Student: How can a binder cover a site where oily and aromatic patches sit among charges of both signs? The target is a bacterial CENP-V/GFA domain-containing protein, and the starting design is a 76-residue helical minibinder.

Target: MTLKGSCACGEVSYQITDPLKLVGNCHCSICRKTHGAAYVTWGIIAPGQFRWVTGEDAVVHRESSPGRTRCFCGKCGSPLASAHEGKVGEIVVGTLDDHPGSGPGEHIFVASKAPWHEITDNLPQHPEWPPGFTP

Starting design: GDRRKFPKTKRILELEKELARLFLQYVAEGVSKKRKKELLKKAKETLKELARVDKGMTDDEKHTMWAMYMIMKVMV

Folding the sequences together gives this model.
């Protein structure tokens, strides 16, 4: 099973073997500003699932925090993925051209939710990290 | 928050380096399932200690640490 994704202008494309492992909505302000959106739906993958198919030379990598780079198309600006220590392990689900099979299972960083946005689903909402990571 | 409230201490930097080292070991080729479980346990302990000592961590940094752990967790 292969999922394909691309940027808005079509210059950059990627593929993922096997389904997404975890899907969630991040409401932190950096995600909102980087994507120009109320929140971002991220898909977690194992690094071996991912490869760039076309336009890799046009991908810009910008460090957002230590060890994490955000990958976007340098031609059109579409945010596509994030890499951890150089390994792509998160994708921006909105850039998939194929149905991922499952939608988001939770909202994280809801303490930073845009004040003009109302969450209307019944998914778990976490102020920051999901349960099990905080002491 | 968006911005760090406090500078990183030496301890915080050491924990960040440890988590990165554990991640790279975990995603390397040929790592056994047993070794992956050991590394994942150490990564969770390292992340828990980092969360305890770094009160200045931004949301982006917290997301990064969470994602690193979850990437490892889903690879088993």
């Amino acid at each position: 099973m292969t999922l394909k994704g691309s940027c808005a202008c079509g210059e950059v494309s990627y593929q993922i073997t096997d389904p997404l492992k975890l899907v969630g909505n991040c409401h932190c302000s950096i995600c909102r500003k980087t994507h120009g959106a109320a929140y971002v739906t991220w898909g977690i993958i194992a690094p071996g699932q991912f490869r760039w198919v076309t336009g890799e030379d046009a991908v810009v990598h910008r460090e957002s925090s230590p060890g994490r780079t955000r990958c976007f198309c340098g031609k059109c600006g579409s945010p596509l993925a994030s890499a951890h220590e150089g390994k792509v392990g998160e994708i921006v689900v909105g850039t998939l051209d194929d149905h991922p099979g499952s939608g988001p299972g939770e909202h994280i960083f809801v303490a930073s939710k845009a004040p003009w946005h109302e969450i209307t689903d019944n998914l778990p909402q976490h102020p920051e990290w999901p349960p099990g990571f905080t002491p | 928050g968006d911005r760090r409230k406090f500078p990183k201490t030496k301890r915080i930097l050491e924990l960040e380096k440890e988590l990165a080292r554990l991640f790279l070991q975990y995603v390397a080729e040929g790592v056994s399932k047993k070794r992956k479980k050991e590394l994942l346990k150490k990564a969770k302990e390292t992340l828990k200690e980092l969360a305890r000592v770094d009160k200045g961590m931004t949301d982006d940094e917290k997301h990064t640490m969470w994602a690193m752990y979850m990437i490892m967790k889903v690879m088993v």

Tutor: It has to bury the nonpolar surface without stranding polar groups. The complexes are modeled, so every binding outcome is a prediction. Substitutions are in the binder, their contact partners belong to the target, and each trial is compared with the baseline, the best design so far.

Student: A51 touches target W129 and P135, E61 grazes S65 and P66, and M68 meets H84. Should I expect A51→L/E61→M/M68→R to boost binding?

Tutor: No, expect little change, so the baseline stays. Binder R68 pairs with target E85, but lost packing on F109 may offset that.

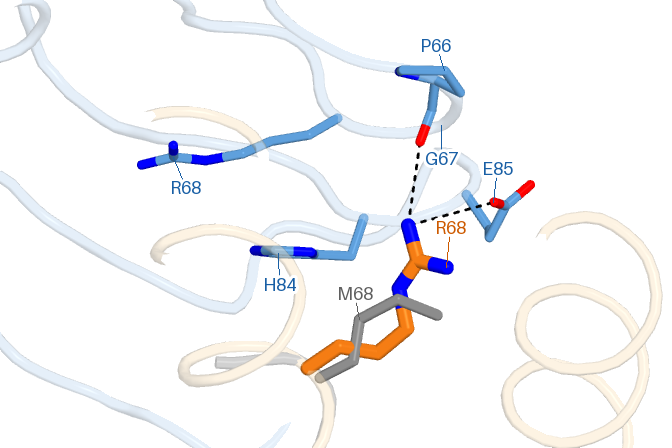
M68→R near target P66, H84 and E85, with the old side chain gray, the new one orange and target residues blue. In every panel, a dashed line is a polar contact in that particular model; some don't hold up in repeat predictions, and the text doesn't count them.

Student: D59 hydrogen-bonds to target S112 but lies near the like-charged E128, E61 skims S65 and P66, and A67 touches E90. Is D59→E/E61→M/A67→S going to bind worse?

Tutor: No, better, by prediction, and it becomes the baseline. The longer E59 adds hydrogen bonds to target S29 and apparently escapes E128. M61 packs against S65 and P66, while S67 hydrogen-bonds to H84 and E90. Any of these could contribute.

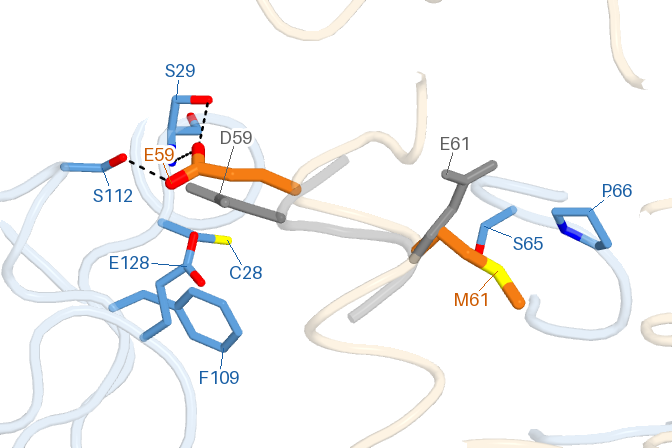
D59→E and E61→M beside target S29, S65, P66, S112 and E128.

Student: D2 touches target I30, F23 covers H84, E85 and K87, and W66 nestles among I44, I108, W129, P130 and F133. Is D2→G/F23→K/W66→R likely to strengthen binding?

Tutor: No, it probably weakens it. The pose shifts, and binder R66 pairs with target E90 but nears the positive R68. Charges seem poor replacements for broad aromatic packing.

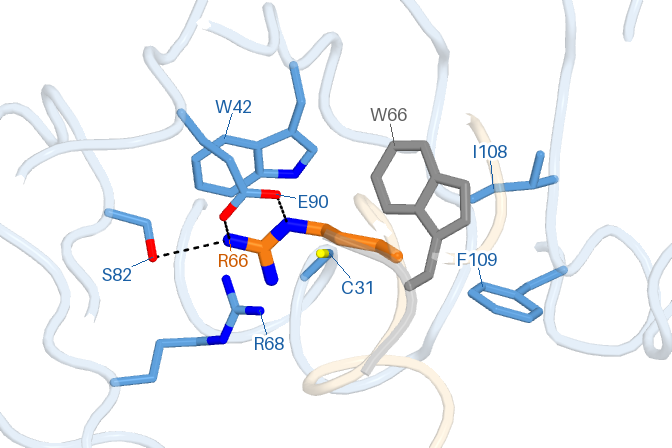
W66→R among target W42, R68, E90 and I108.

Student: D2 meets target I30, M65 meets F133, and I71 sits against P47, H84 and G89. Up, down, or flat after D2→R/M65→A/I71→M?

Tutor: Predicted binding goes far down. R2 approaches the positive target K33, and A65 nearly loses F133. M71 keeps its neighbors, though its flexible chain may fit less well.

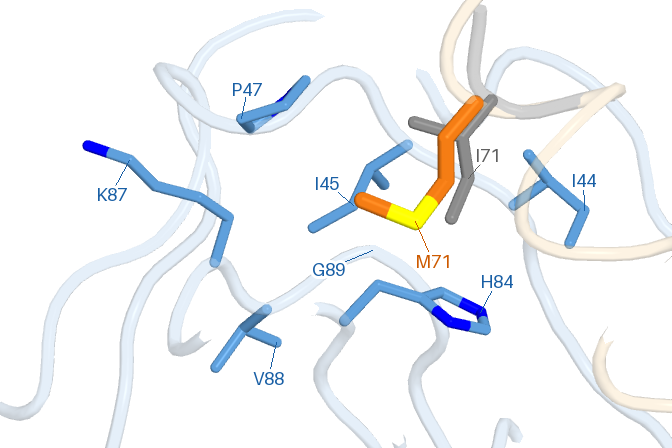
I71→M beside target P47, H84, K87 and G89.

Student: A20 and L24 rest on target E85, while E59 hydrogen-bonds to S29 and S112. True or false: A20→N/L24→K/E59→H would boost affinity.

Tutor: False; predicted affinity falls. K24 hardly reaches target E85 despite its opposite charge, and H59 loses the bonds to S29, a plausible cost.

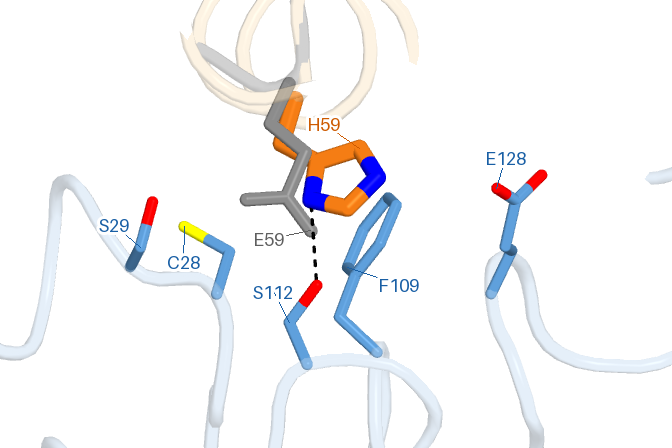
E59→H near target C28, S29 and S112.

Student: L24 touches target E85, A51 touches P135, and Y69 touches F133. Could L24→D/A51→Q/Y69→G hurt the interaction?

Tutor: Yes, it likely does. D24 gains a salt bridge to target K87, but G69 abandons F133. Glycine may also destabilize the binder's third helix.

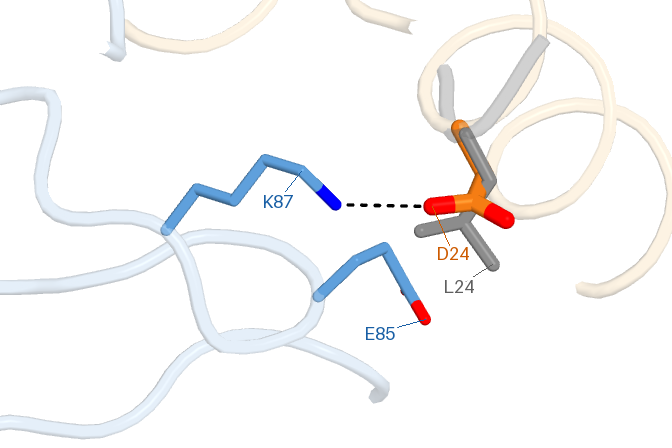
L24→D beside target E85 and K87.

Student: Y69 meets target F133, I71 meets P47, H84 and G89, K73 brushes G132, and M75 covers A46 and P47. Should I expect a boost from Y69→V/I71→E/K73→Y/M75→R?

Tutor: No, expect a decline. E71 hydrogen-bonds to target H84, but both it and R75 lose P47. That nonpolar patch probably disfavors charges.

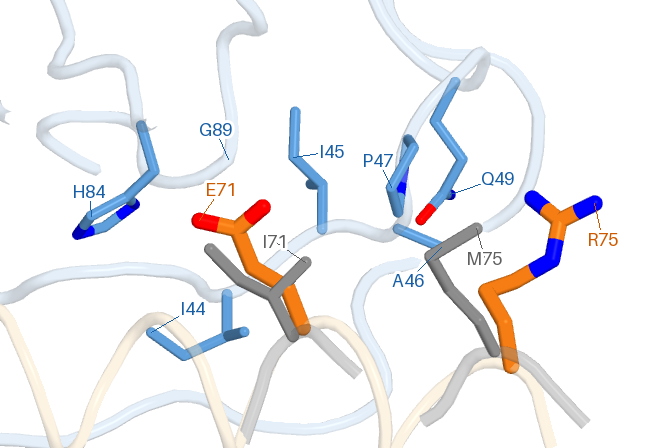
I71→E and M75→R around target A46, P47 and H84.

Student: L24 lies on target E85, V27 on K87, and M61 on S65 and P66. Will L24→E/V27→R/M61→Q bind worse?

Tutor: Yes, worse in the model. R27 bonds to the backbone of target H84, but E24 and Q61 largely lose their contacts, suggesting that the lost packing matters more.

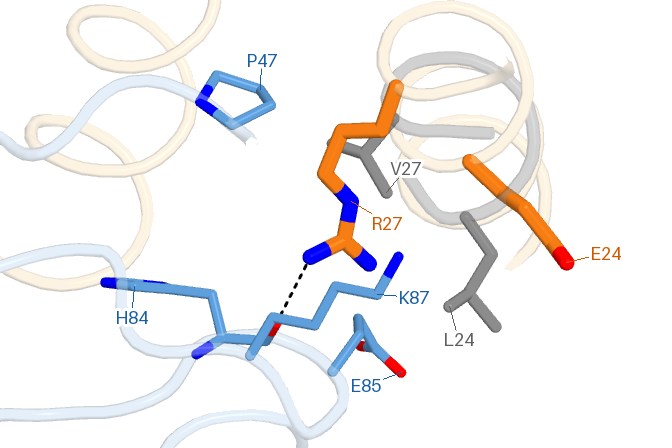
V27→R and L24→E near target P47, H84, E85 and K87.

Student: E59 bonds to target S29 and S112, T64 to S65, and S67 to H84 and E90, while M75 covers A46 and P47. Is E59→K/T64→K/S67→N/M75→L likely to strengthen binding?

Tutor: No, it probably weakens it greatly. No reliable pose emerges, so contacts cannot explain the result. Disturbing several hydrogen-bonding positions together may be too much.

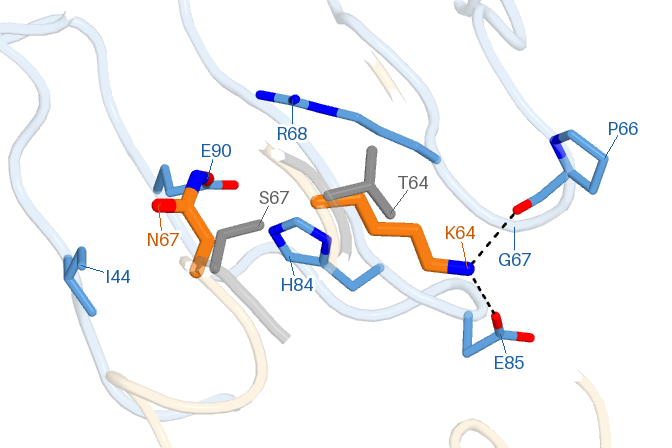
T64→K and S67→N near target R68, H84 and E90.

Student: E16 touches target P66 and A51 touches P135. D60 bonds to S64 and S65 and pairs with target R68 and R70. Up, down, or flat after E16→Y/A51→I/D60→L?

Tutor: Sharply down, by prediction. L60 packs on target I30 and S65 but makes none of those polar bonds. Leaving the arginines without their acid is the likeliest cause.

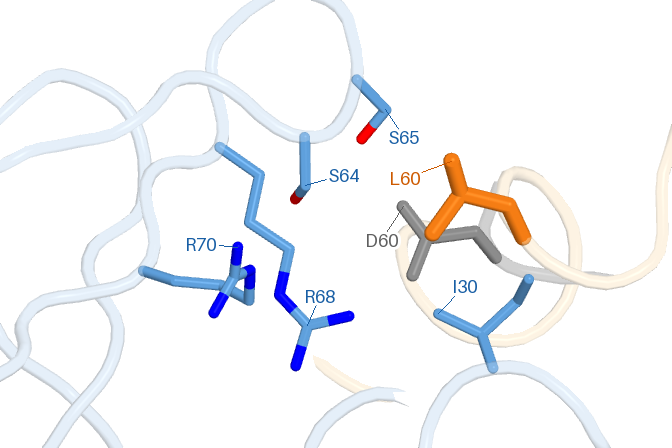
D60→L among target I30, S64, S65, R68 and R70.

Student: Y26 has no stable contact, A51 touches target P135, M68 touches H84, and M70 touches L22. True or false: Y26→M/A51→L/M68→K/M70→R would boost affinity.

Tutor: True, predicted affinity rises, and this becomes the baseline. Binder K68 pairs with target E85, binder R70 packs on I44 and pairs with E106, and L51 meets W129. Long basic side chains can pack while reaching an acid, though no single substitution earns the credit.

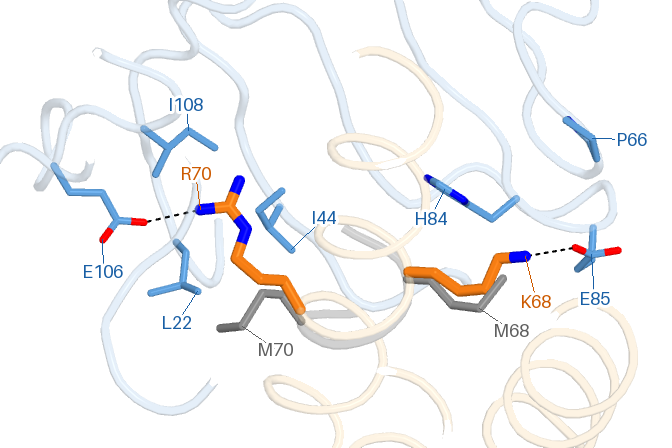
M70→R and M68→K near target I44, H84, E85 and E106.

Student: D60 pairs with the target arginines, Y69 meets F133, and binder R70 meets I44 and E106. Is D60→E/Y69→V/R70→S likely to hurt?

Tutor: No, the interaction probably stays about the same, and the baseline stands. E60 keeps the salt bridges, V69 keeps target F133, and S70 keeps I44. The bridge to E106 therefore looks dispensable.

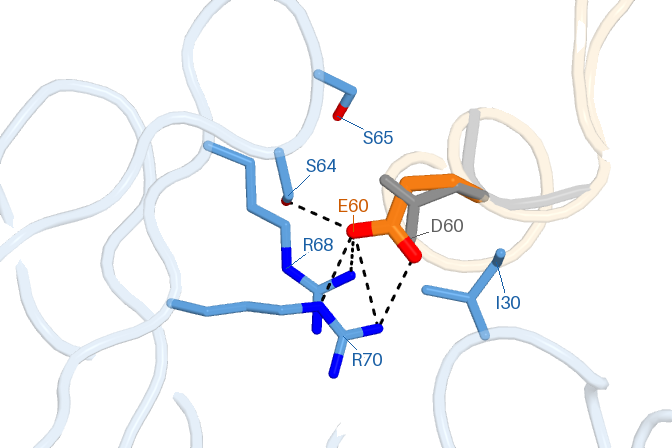
D60→E beside target S64, R68 and R70.

Student: F23 covers target H84, E85 and K87, and K44 grazes G132 and F133. K62 packs on F109 and W129 and pairs with E128, while binder R70 meets I44 and E106. Should I expect F23→S/K44→T/K62→Q/R70→I to boost binding?

Tutor: No, expect a steep decline. S23 scarcely touches the target, and Q62 retains only F109. Those losses are likelier causes than I70, which still packs on I44.

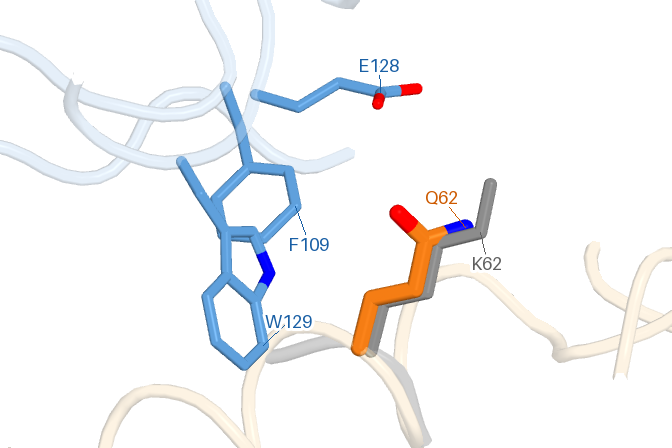
K62→Q near target F109, E128 and W129.

Student: E59 bonds to target S29 and S112, K62 pairs with E128, and I71 meets P47, H84 and G89. Is E59→Q/K62→E/I71→L going to bind worse?

Tutor: Yes, far worse, the model predicts. Q59 preserves the hydrogen bonds, so suspicion falls on E62, which faces the like-charged target E128, and L71, which trades its neighbors for I44.

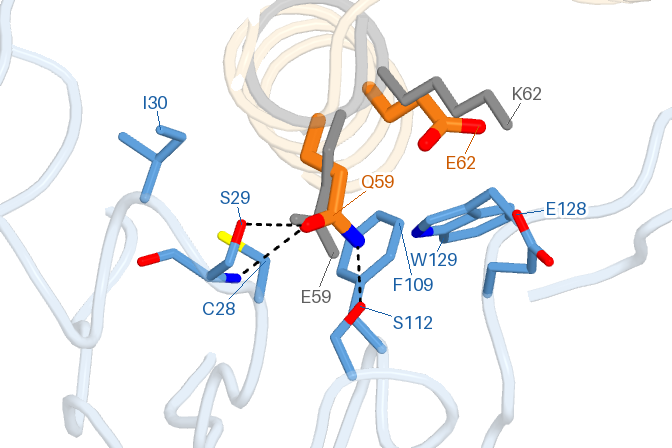
E59→Q and K62→E near target S29, S112 and E128.

Student: F23 covers target H84, E85 and K87, V27 meets P47 and K87, E59 bonds to S29 and S112, and I71 meets P47, H84 and G89. Is F23→V/V27→Q/E59→F/I71→N likely to strengthen binding?

Tutor: No, it probably weakens it severely. V23 loses contact and F59 loses the hydrogen bonds. N71 bonds to the target backbone at I45 and G89, apparently too little compensation.

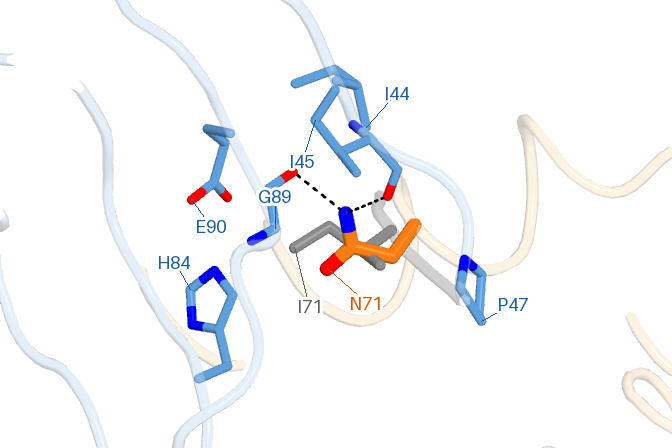
I71→N near target I45, P47, H84 and G89.

Student: A20 touches target E85, E59 bonds to S29 and S112, and M75 covers A46 and P47. Up, down, or flat after A20→L/E59→D/M75→L?

Tutor: Down, by prediction. Both leucines keep their contacts, while D59 loses target S29 and again sits near E128. Reach seems to matter here.

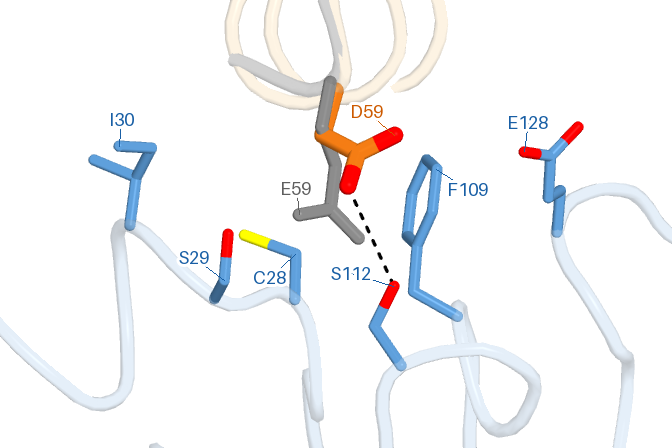
E59→D beside target S29, S112 and E128.

Student: M61 touches target P66, and H63 fits against C26, W42 and F109. W66 meets W129, P130 and F133, and K68 pairs with E85. True or false: M61→F/H63→W/W66→V/K68→L would boost affinity.

Tutor: False; predicted affinity drops sharply. The model finds no trustworthy arrangement, so I can only guess that W63 crowds its pocket while V66 leaves a gap.

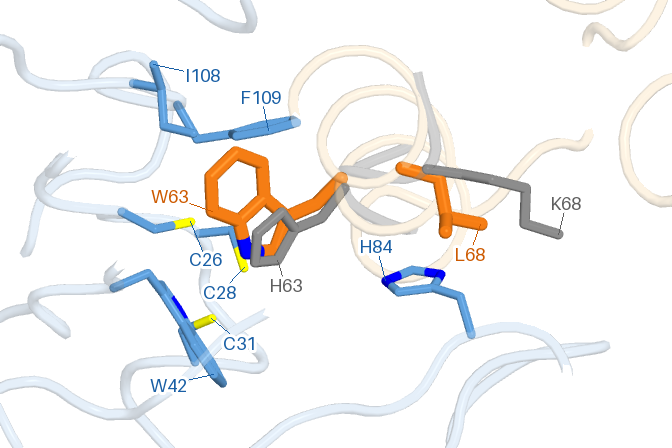
H63→W and K68→L, overlaid on the earlier design's pose, near target C26, W42, H84 and F109.

Student: D2 touches target I30, K44 skims G132 and F133, K68 meets H84 and E85, and Y69 meets F133. Could D2→N/K44→E/K68→N/Y69→R hurt?

Tutor: Yes, it likely does. N2 and R69 keep their partners, but N68 loses the salt bridge and most contact with target H84, perhaps because it is too short.

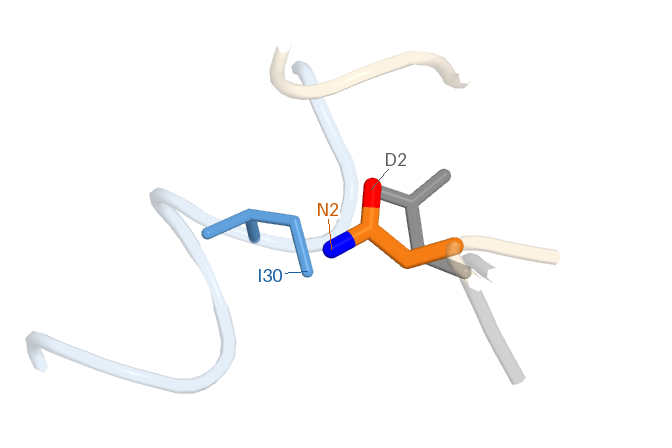
D2→N beside target I30.

Student: E16 grazes target P66, F23 covers H84, E85 and K87, V27 meets P47 and K87, and V74 meets K21, L22 and I44. Should I expect a boost from E16→N/F23→Y/V27→A/V74→I?

Tutor: No, expect a decline. Y23 loses target K87, while I74 exchanges K21 for I45 and A46. These modest changes don't clearly explain it.

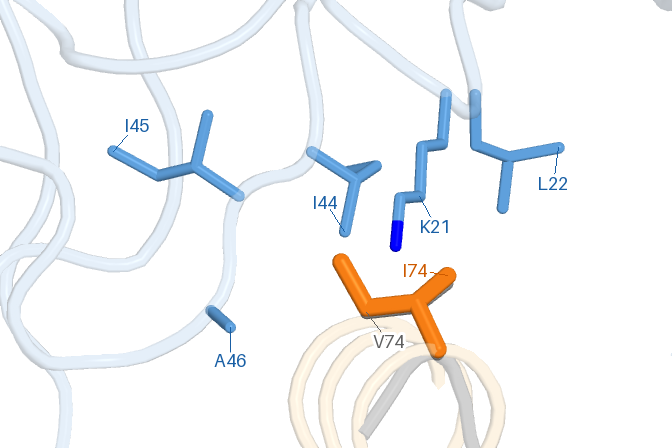
V74→I among target K21, L22, I44, I45 and A46.

Student: Which design comes out best?

Tutor: The one carrying Y26→M/A51→L/D59→E/E61→M/A67→S/M68→K/M70→R, predicted to bind far better than the start.

Final design: GDRRKFPKTKRILELEKELARLFLQMVAEGVSKKRKKELLKKAKETLKELLRVDKGMTEDMKHTMWSKYRIMKVMV

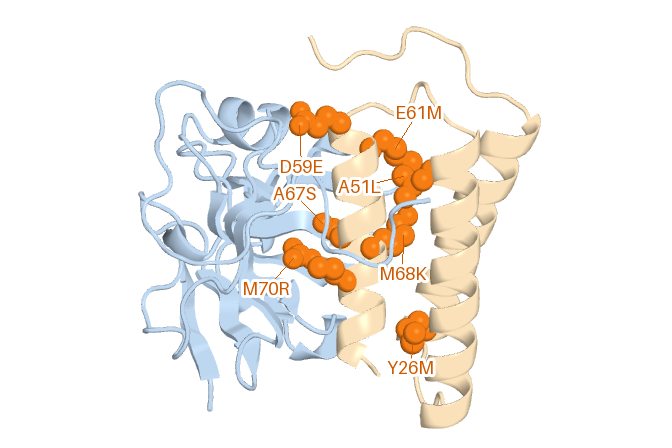
The final complex, with the target pale blue, the binder pale orange and side chains that differ from the start as orange spheres.

Student: What does this target want from a binder?

Tutor: The binder's third helix carries most of the interface. The predictions favor glutamate at 59 to reach target S29 and S112, an acid at 60 for the target arginines, and lysine at 62 for E128. They favor keeping H63, T64 and S67 as polar partners, and a long side chain such as lysine at 68, beside target H84 and E85.

For packing, they favor binder W66 against target W129 and F133, I71 against P47 and H84, and F23 and L24 from the first helix over E85. Positions 69 and 70 appear more tolerant.

Since substitutions come in groups, these preferences are inferences. The predictions argue against stripping the acid from 60, putting one at 62, or trading established nonpolar packing for an isolated polar bond.